Researcher: The target is a C2 domain-containing protein from Rhodymeniophycidae: MEGKLSIWIKGGSFSHSSDLYMKVLIDDKEVWKTDEKDGSSPDWDSTVVKHIKGEYEKIILKLMDEDTFSRDDVIGTVEFPICDTVSGINGSFDVKDAEDNSVGTVDVNINFEEGDVSMFDLLGSMLHKDD

The starting design is a 91-residue minibinder: SERAKYEKARQAYDDFLRKYGNDPELMARFRVLLAGMEKLAALLQSGKYTQAQKKAVINEIFAIADEAAKDPKMRAAAEGVRWLMERRFNQ

This is the structural model for those sequences.
Amino acid sequence: MEGKLSIWIKGGSFSHSSDLYMKVLIDDKEVWKTDEKDGSSPDWDSTVVKHIKGEYEKIILKLMDEDTFSRDDVIGTVEFPICDTVSGINGSFDVKDAEDNSVGTVDVNINFEEGDVSMFDLLGSMLHKDD
Amino acid sequence: SERAKYEKARQAYDDFLRKYGNDPELMARFRVLLAGMEKLAALLQSGKYTQAQKKAVINEIFAIADEAAKDPKMRAAAEGVRWLMERRFNQ
């Protein structure tokens, strides 16, 4: 698929109350993360736009607990088949821990706009993490 | 801002293609730069690379961009690509 993927993470409501952020992956590769928000009802209201060209399977959102003394913990996940982005994903979705228990909901809008991707924009989207 | 610098570099790249996309001599030279960029994209997409390998390909693109920048018609686009390789940003 070739085009512009837009992921708007509006916020959520969770059983956890801490410094929460959302990590965004396409398949197994992290492409972005939100700022931390303190509390159990974060209002991140943040959008990432990624230019993509290739074959992909899914978008993964990981709810993370920021910890200044150790590695950040994964509280829960939610996944979306990448093909569902063509018609659009919009709503409130359960975030589940490793034992498949709900830890709350995340409000997201995910859309894909098909179109040619220049090599400039493709590399711009791919180089975001290697400083 | 980093977003403003990105948009400026992208516009320089797009302006070159709009102005000179039908110029076979300039496009033949520009395709050398594109081939380097494609090599980097393929390396990054593979997921199997060291930082040394990534840096080597980026340095190759620097050399190509610096040579392209000697031509005033290609300079802004080549400098935009060079900036892109030197800087990191989240989008």
């Amino acid at each position: 698929m070739e085009g512009k993927l837009s992921i708007w993470i509006k916020g959520g409501s969770f059983s956890h109350s801490s410094d929460l952020y959302m990590k965004v992956l396409i398949d197994d590769k992290e492409v972005w993360k939100t700022d931390e928000k303190d509390g159990s009802s974060p209002d991140w209201d943040s959008t990432v736009v990624k230019h993509i060209k290739g074959e992909y399977e899914k978008i993964i959102l990981k709810l993370m607990d920021e910890d200044t003394f150790s590695r950040d913990d994964v509280i829960g996940t939610v996944e979306f088949p990448i093909c569902d982005t063509v018609s659009g994903i919009n709503g409130s979705f359960d975030v589940k821990d490793a034992e498949d228990n709900s830890v709350g909901t995340v409000d997201v809008n995910i859309n894909f706009e098909e179109g040619d991707v220049s090599m400039f924009d493709l590399l711009g989207s791919m180089l975001h993490k290697d400083d | 801002s980093e977003r403003a610098k990105y948009e400026k570099a992208r516009q320089a790249y797009d302006d070159f293609l709009r102005k000179y996309g039908n110029d076979p001599e300039l496009m033949a030279r520009f395709r050398v730069l594109l081939a380097g960029m494609e090599k980097l994209a393929a390396l990054l997409q593979s997921g199997k690379y060291t930082q040394a390998q990534k840096k080597a390909v980026i340095n190759e693109i620097f050399a190509i961009a610096d040579e392209a920048a000697k031509d005033p018609k290609m300079r802004a686009a080549a400098e935009g690509v060079r900036w892109l390789m030197e800087r990191r940003f989240n989008q």

Where do they meet?

Modeller: Mainly along a target helix bearing the hydrophobic M119, F120, L123, M126 and L127. Residues numbered above 100 are always the target's, and the rest are the binder's unless I say otherwise. On binder helix 1, Y6, A9, R10 and Y13 surround F120, while D121 takes a hydrogen bond from Y6 and a salt bridge from R10. Helices 2 and 4 cover the remaining hydrophobic residues. All structures and outcomes here come from comparing predicted complexes, not from measurement.

Researcher: What do M37S, K54R and L84F do together?

Modeller: The mutant ranks far lower than its parent, the starting design. M37 lies against M119 and L123, L84 meets F120, L123 and G124, and K54 only grazes L127. The mutant has no reliable placement. Serine may leave a hollow and phenylalanine may crowd the site, but their effects can't be separated.

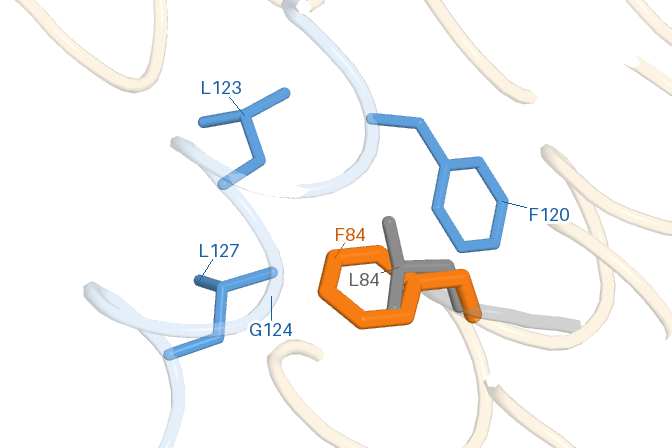
L84F overlaid on the parent's pose near target F120, L123, G124 and L127, with the old side chain gray, the new one orange and target residues blue. Only one of the repeated predictions is pictured each time, with dashes for its possible hydrogen bonds; the discussion ignores those that don't recur across predictions.

Researcher: And Y13F, Q45F and Q91E?

Modeller: They are strongly disfavored by the calculation. In the parent, Y13 touches F120, Q45 touches M126 and hydrogen-bonds to the backbone of target K53, and the Q91 backbone bonds to target K50. Phenylalanine at 45 cannot make that hydrogen bond, which may matter, though the mutant's contacts are too uncertain to read.

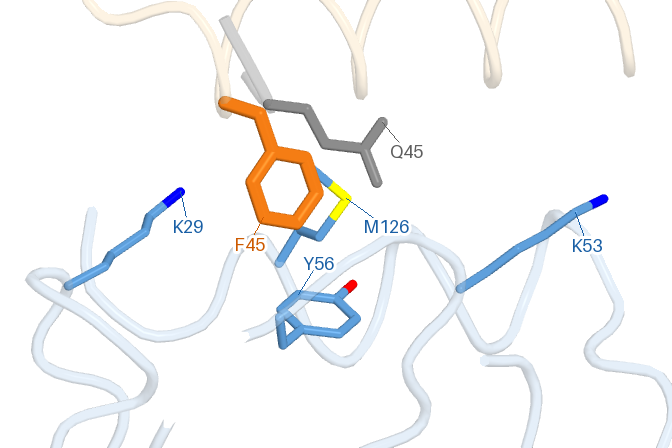
Q45F superimposed on the parent's pose, with target K29, K53, Y56 and M126.

Researcher: What about Y6E with M85R?

Modeller: This pair is computed to be very unfavorable, and no dependable complex emerges. Y6 contacts F120 and D121, while M85 on helix 4 covers L123 and L127. Glutamate could repel D121, and arginine would bring a charge against two leucines.

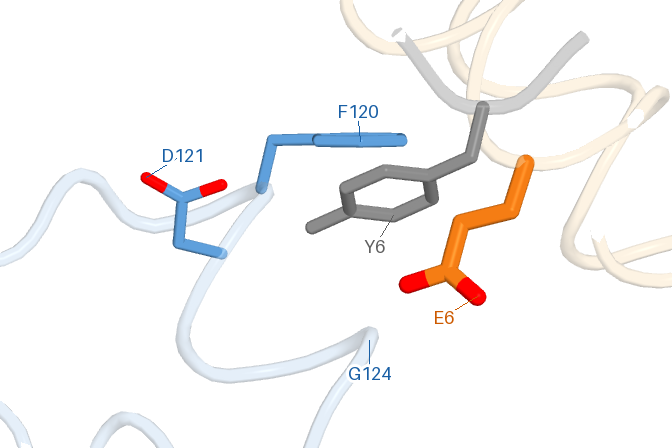
Y6E beside target F120, D121 and G124.

Researcher: How do M37F and L44R fare?

Modeller: They rank much lower. Both sit on helix 2, M37 against M119 and L123, and L44 against M126 and L127. The new arrangement is unresolved, but a rigid ring and a charge plausibly fit this greasy surface poorly.

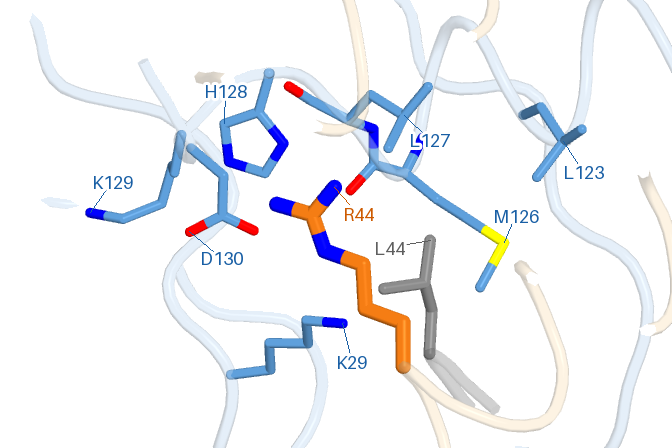
L44R placed on the parent's pose, with target residues including L123, M126 and L127.

Researcher: What happens with Y49P, W83Y and R87K?

Modeller: The mutant ranks higher and becomes the parent. Neither loop position 49 nor helix 4 positions 83 and 87 hold a steady target contact, before or after. Elsewhere, L34 gains M119 and the G47 backbone hydrogen-bonds to target K29, while Y6 loses its bond to D121 and L84 leaves G124. The benefit seems indirect, and the contacts don't identify the responsible swap.

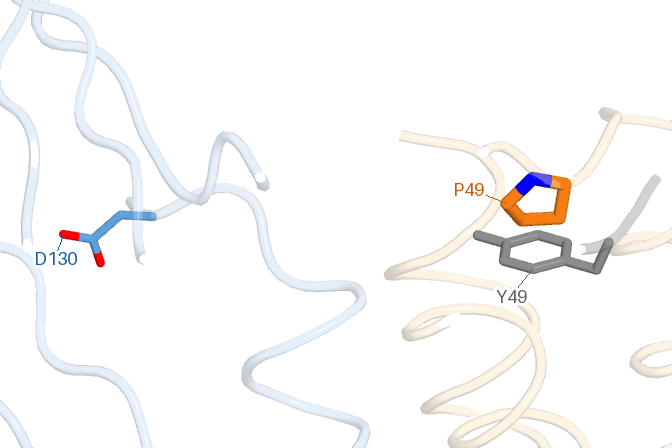
Y49P with target D130.

Researcher: And A9L, L40A and R88K?

Modeller: The calculation heavily disfavors them and cannot place the binder with confidence. The parent has A9 on F120, L40 on L123 and R88 on L127. Leucine may be too large beside F120, and alanine too short to reach L123.

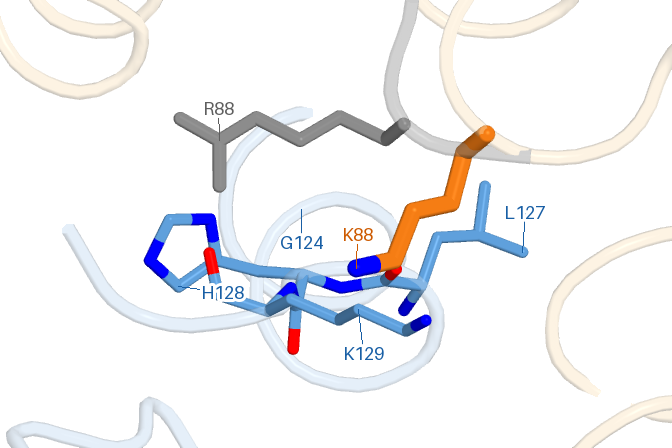
R88K overlaid on the parent's pose, with target G124, L127, H128 and K129.

Researcher: What does A41K with L84V give?

Modeller: A far lower rank. A41 on helix 2 only brushes M119, L123 and M126, whereas lysine lies against M119, L122 and M126. Valine keeps the F120 contact at 84. Nearby, L40 gains L127, V81 gains F120 and Y6 regains its D121 bond, though L34 loses M119. Added contacts need not help: a charge among hydrophobic residues, or a shorter side chain at 84, may cost more.

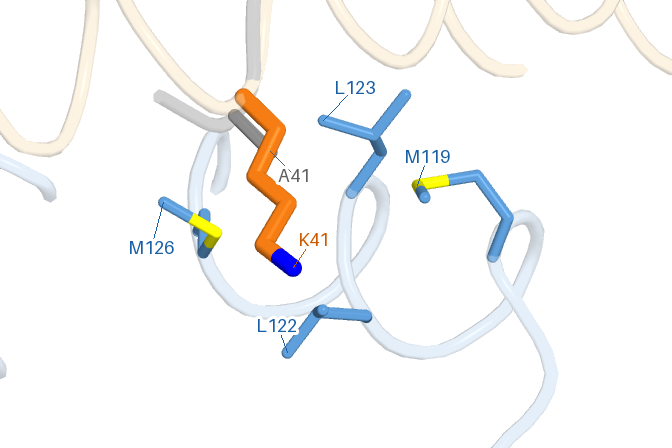
A41K among target M119, L122, L123 and M126.

Researcher: How about Y6W and M37F?

Modeller: They are computed to be highly unfavorable, leaving no trustworthy pose. Y6 rests on F120 and G124, and M37 on M119 and L123. Both swaps add bulk, so crowding is plausible. M37F has now appeared in two disfavored mutants, though never alone.

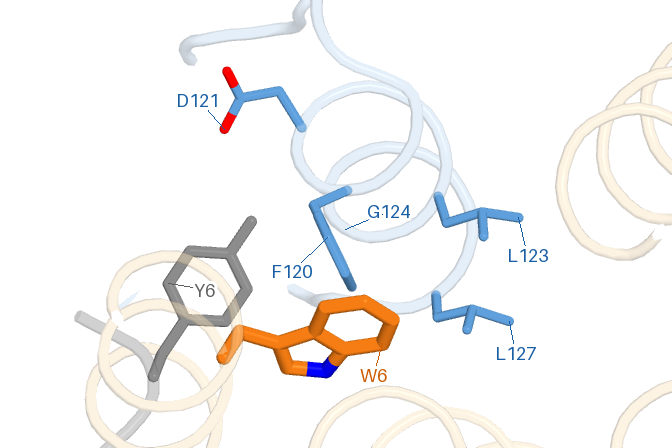
Y6W near target F120, D121, L123, G124 and L127.

Researcher: And R88E with Q91D?

Modeller: This mutant is strongly favored by the calculation, and both swaps carry forward. E88 touches L127 as arginine did, while the terminal D91 gives up a glancing contact with K129. Y6 now also reaches K129 and D130, and Q45 hydrogen-bonds to target Y56. A more negative binder end may suit the positive K129 and help the target's tail settle, although neither new residue forms a steady salt bridge.

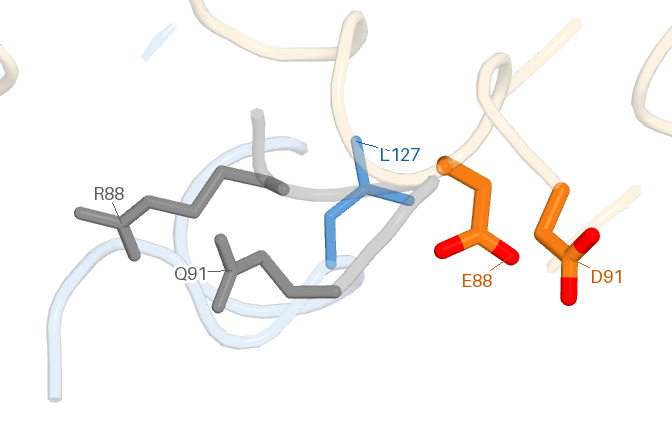
R88E and Q91D with target L127, the old binder overlaid on the new pose.

Researcher: What follows from E67A, A69E and E88L?

Modeller: The mutant ranks lower than the new parent. Positions 67 and 69 on helix 3 make no lasting target contact. L88 keeps L127 and adds L123, and A41, K87 and D91 also gain contacts with these leucines. However, Y6 loses K129 and D130, and L44 loses L127. That fits a role for E88 in positioning the tail, without isolating it.

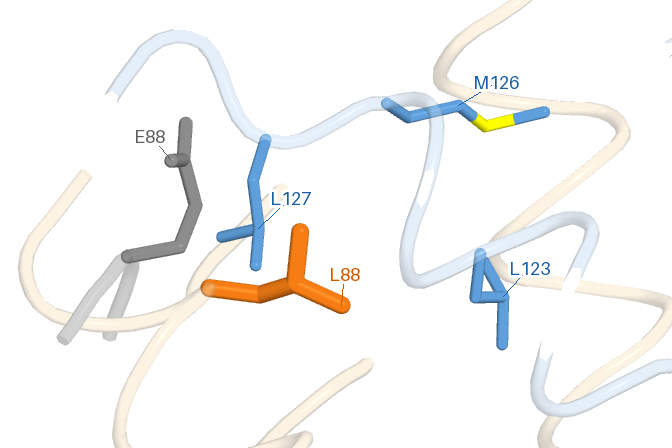
E88L beside target L123, M126 and L127.

Researcher: What about Y6W with Y83E?

Modeller: It ranks far lower. Tryptophan keeps F120, G124 and K129 but trades D130 for L123. Position 83 loses the backbone hydrogen bond it makes to K129 in the parent, L84 loses L123 and K129, and R10 packs less against D121. Gains, including an E88 salt bridge to K129, apparently don't compensate. The larger ring may be displacing its neighbors.

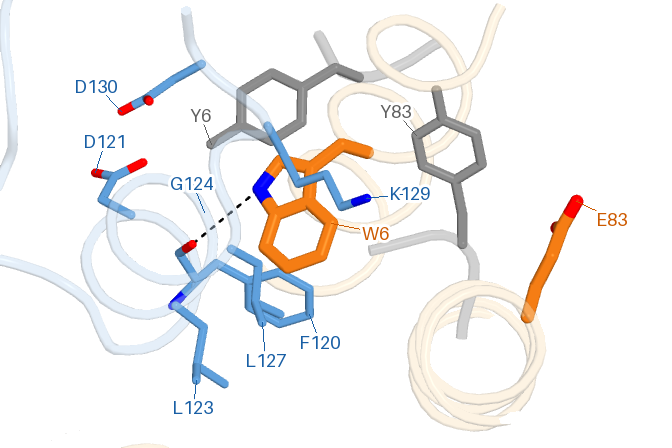
Y6W and Y83E with target residues including F120, L123, K129 and D130.

Researcher: And Y6L with L44P?

Modeller: The pair is computed to be very unfavorable. L6 retains only F120, and P44 loses both M126 and L127. The hydrogen bonds to target Y56, K29 and K129 also disappear. Proline probably distorts helix 2, while leucine lacks the ring's reach.

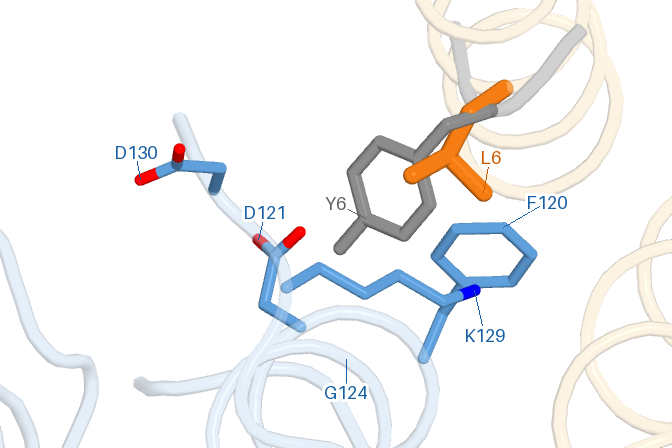
Y6L near target F120, D121, G124, K129 and D130.

Researcher: How do Y6F and A9S compare?

Modeller: They rank about level with the parent, which stays. F6 keeps F120, G124, K129 and D130, and S9 still touches F120, although Q45 loses its bond to target Y56. This suggests that the ring at 6 matters more than its hydroxyl, and that 9 accepts another small residue.

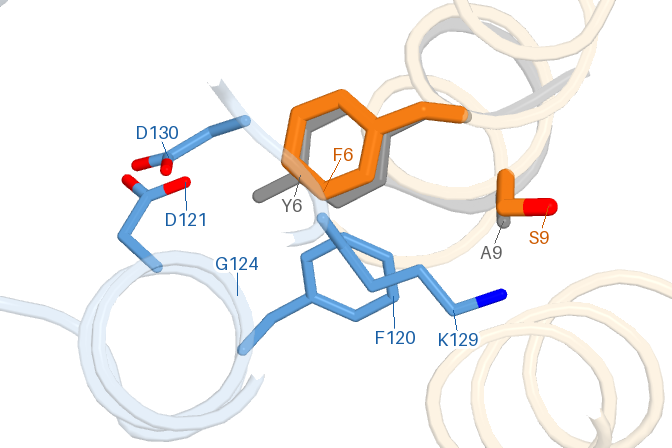
Y6F and A9S with target F120, D121, G124, K129 and D130.

Researcher: What of L40M, Y83F and L84Y?

Modeller: They are sharply disfavored by the calculation, with no credible docking. In the parent, L40 meets L123, and L84 sits among F120, L123 and K129. Y83 bonds to K129 through its backbone, which phenylalanine could also do. An aromatic at 84 may again be too bulky, but L40M could contribute.

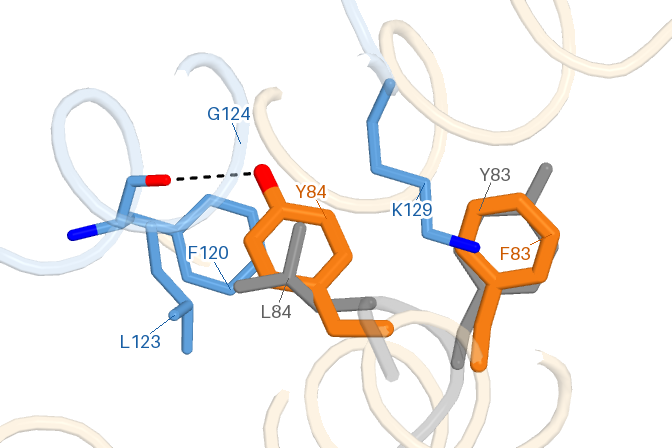
L84Y and Y83F near target F120, L123, G124 and K129.

Researcher: And L44W, Q45I and Y83L?

Modeller: That mutant ranks much lower, and its placement is uncertain. Tryptophan may overfill the space L44 occupies against M126 and L127, and isoleucine cannot reproduce the Q45 hydrogen bond to target Y56. Whether the backbone bond from 83 to K129 survives is unknown.

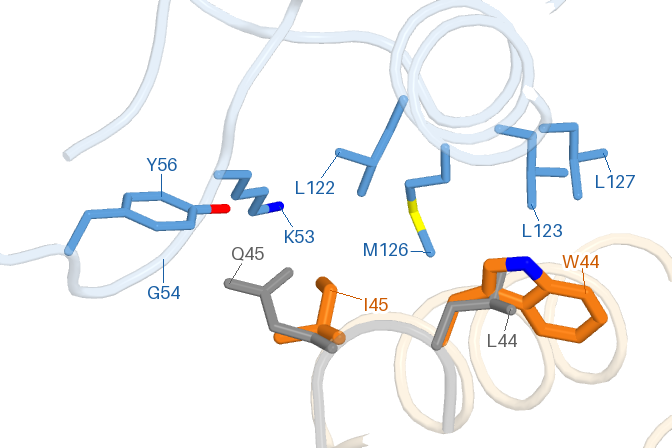
Q45I and L44W with target residues including K53, Y56, M126 and L127.

Researcher: What do Q11K and D66K do?

Modeller: The ranking is essentially unchanged, so the parent is kept. These positions, on helices 1 and 3, have no steady target contact in either form, which probably explains their tolerance.

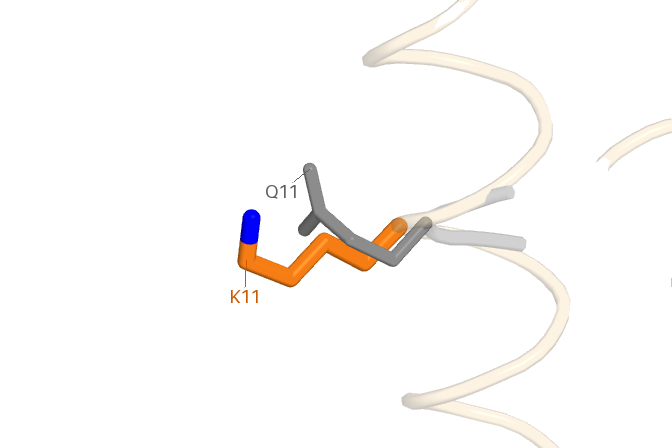
Q11K, with no target residue close enough to draw.

Researcher: Which design is best overall?

Modeller: The one carrying Y49P, W83Y, R87K, R88E and Q91D. It ranks far higher than the start, with a confidently predicted interface: SERAKYEKARQAYDDFLRKYGNDPELMARFRVLLAGMEKLAALLQSGKPTQAQKKAVINEIFAIADEAAKDPKMRAAAEGVRYLMEKEFND

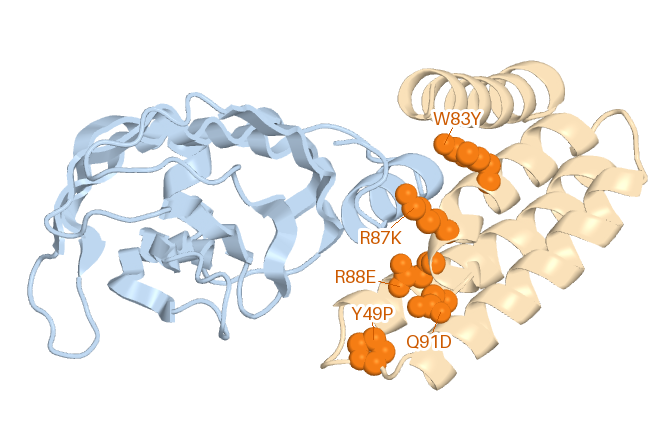
The final complex, with the target pale blue, the binder pale orange and side chains that differ from the start as orange spheres.

Researcher: So what does this target want from a binder?

Modeller: The predictions favor a close hydrophobic fit around its helix, though grouped swaps make each preference an inference. Around F120, they favor tyrosine or phenylalanine at 6, a small residue at 9 and leucine at 84, alongside Y13 and the R10 salt bridge to D121. M37, L40 and L44 supply nonaromatic cover for M119, L123, M126 and L127. At the rim, the favored design has acidic residues at 88 and 91, glutamine at 45, and backbone hydrogen bonds from 47 and 83 to target K29 and K129. The predictions argue against larger rings at 6, 37, 44 or 84, shrinking 37 or 40, charges at 6, 41, 44 or 85, and proline at 44.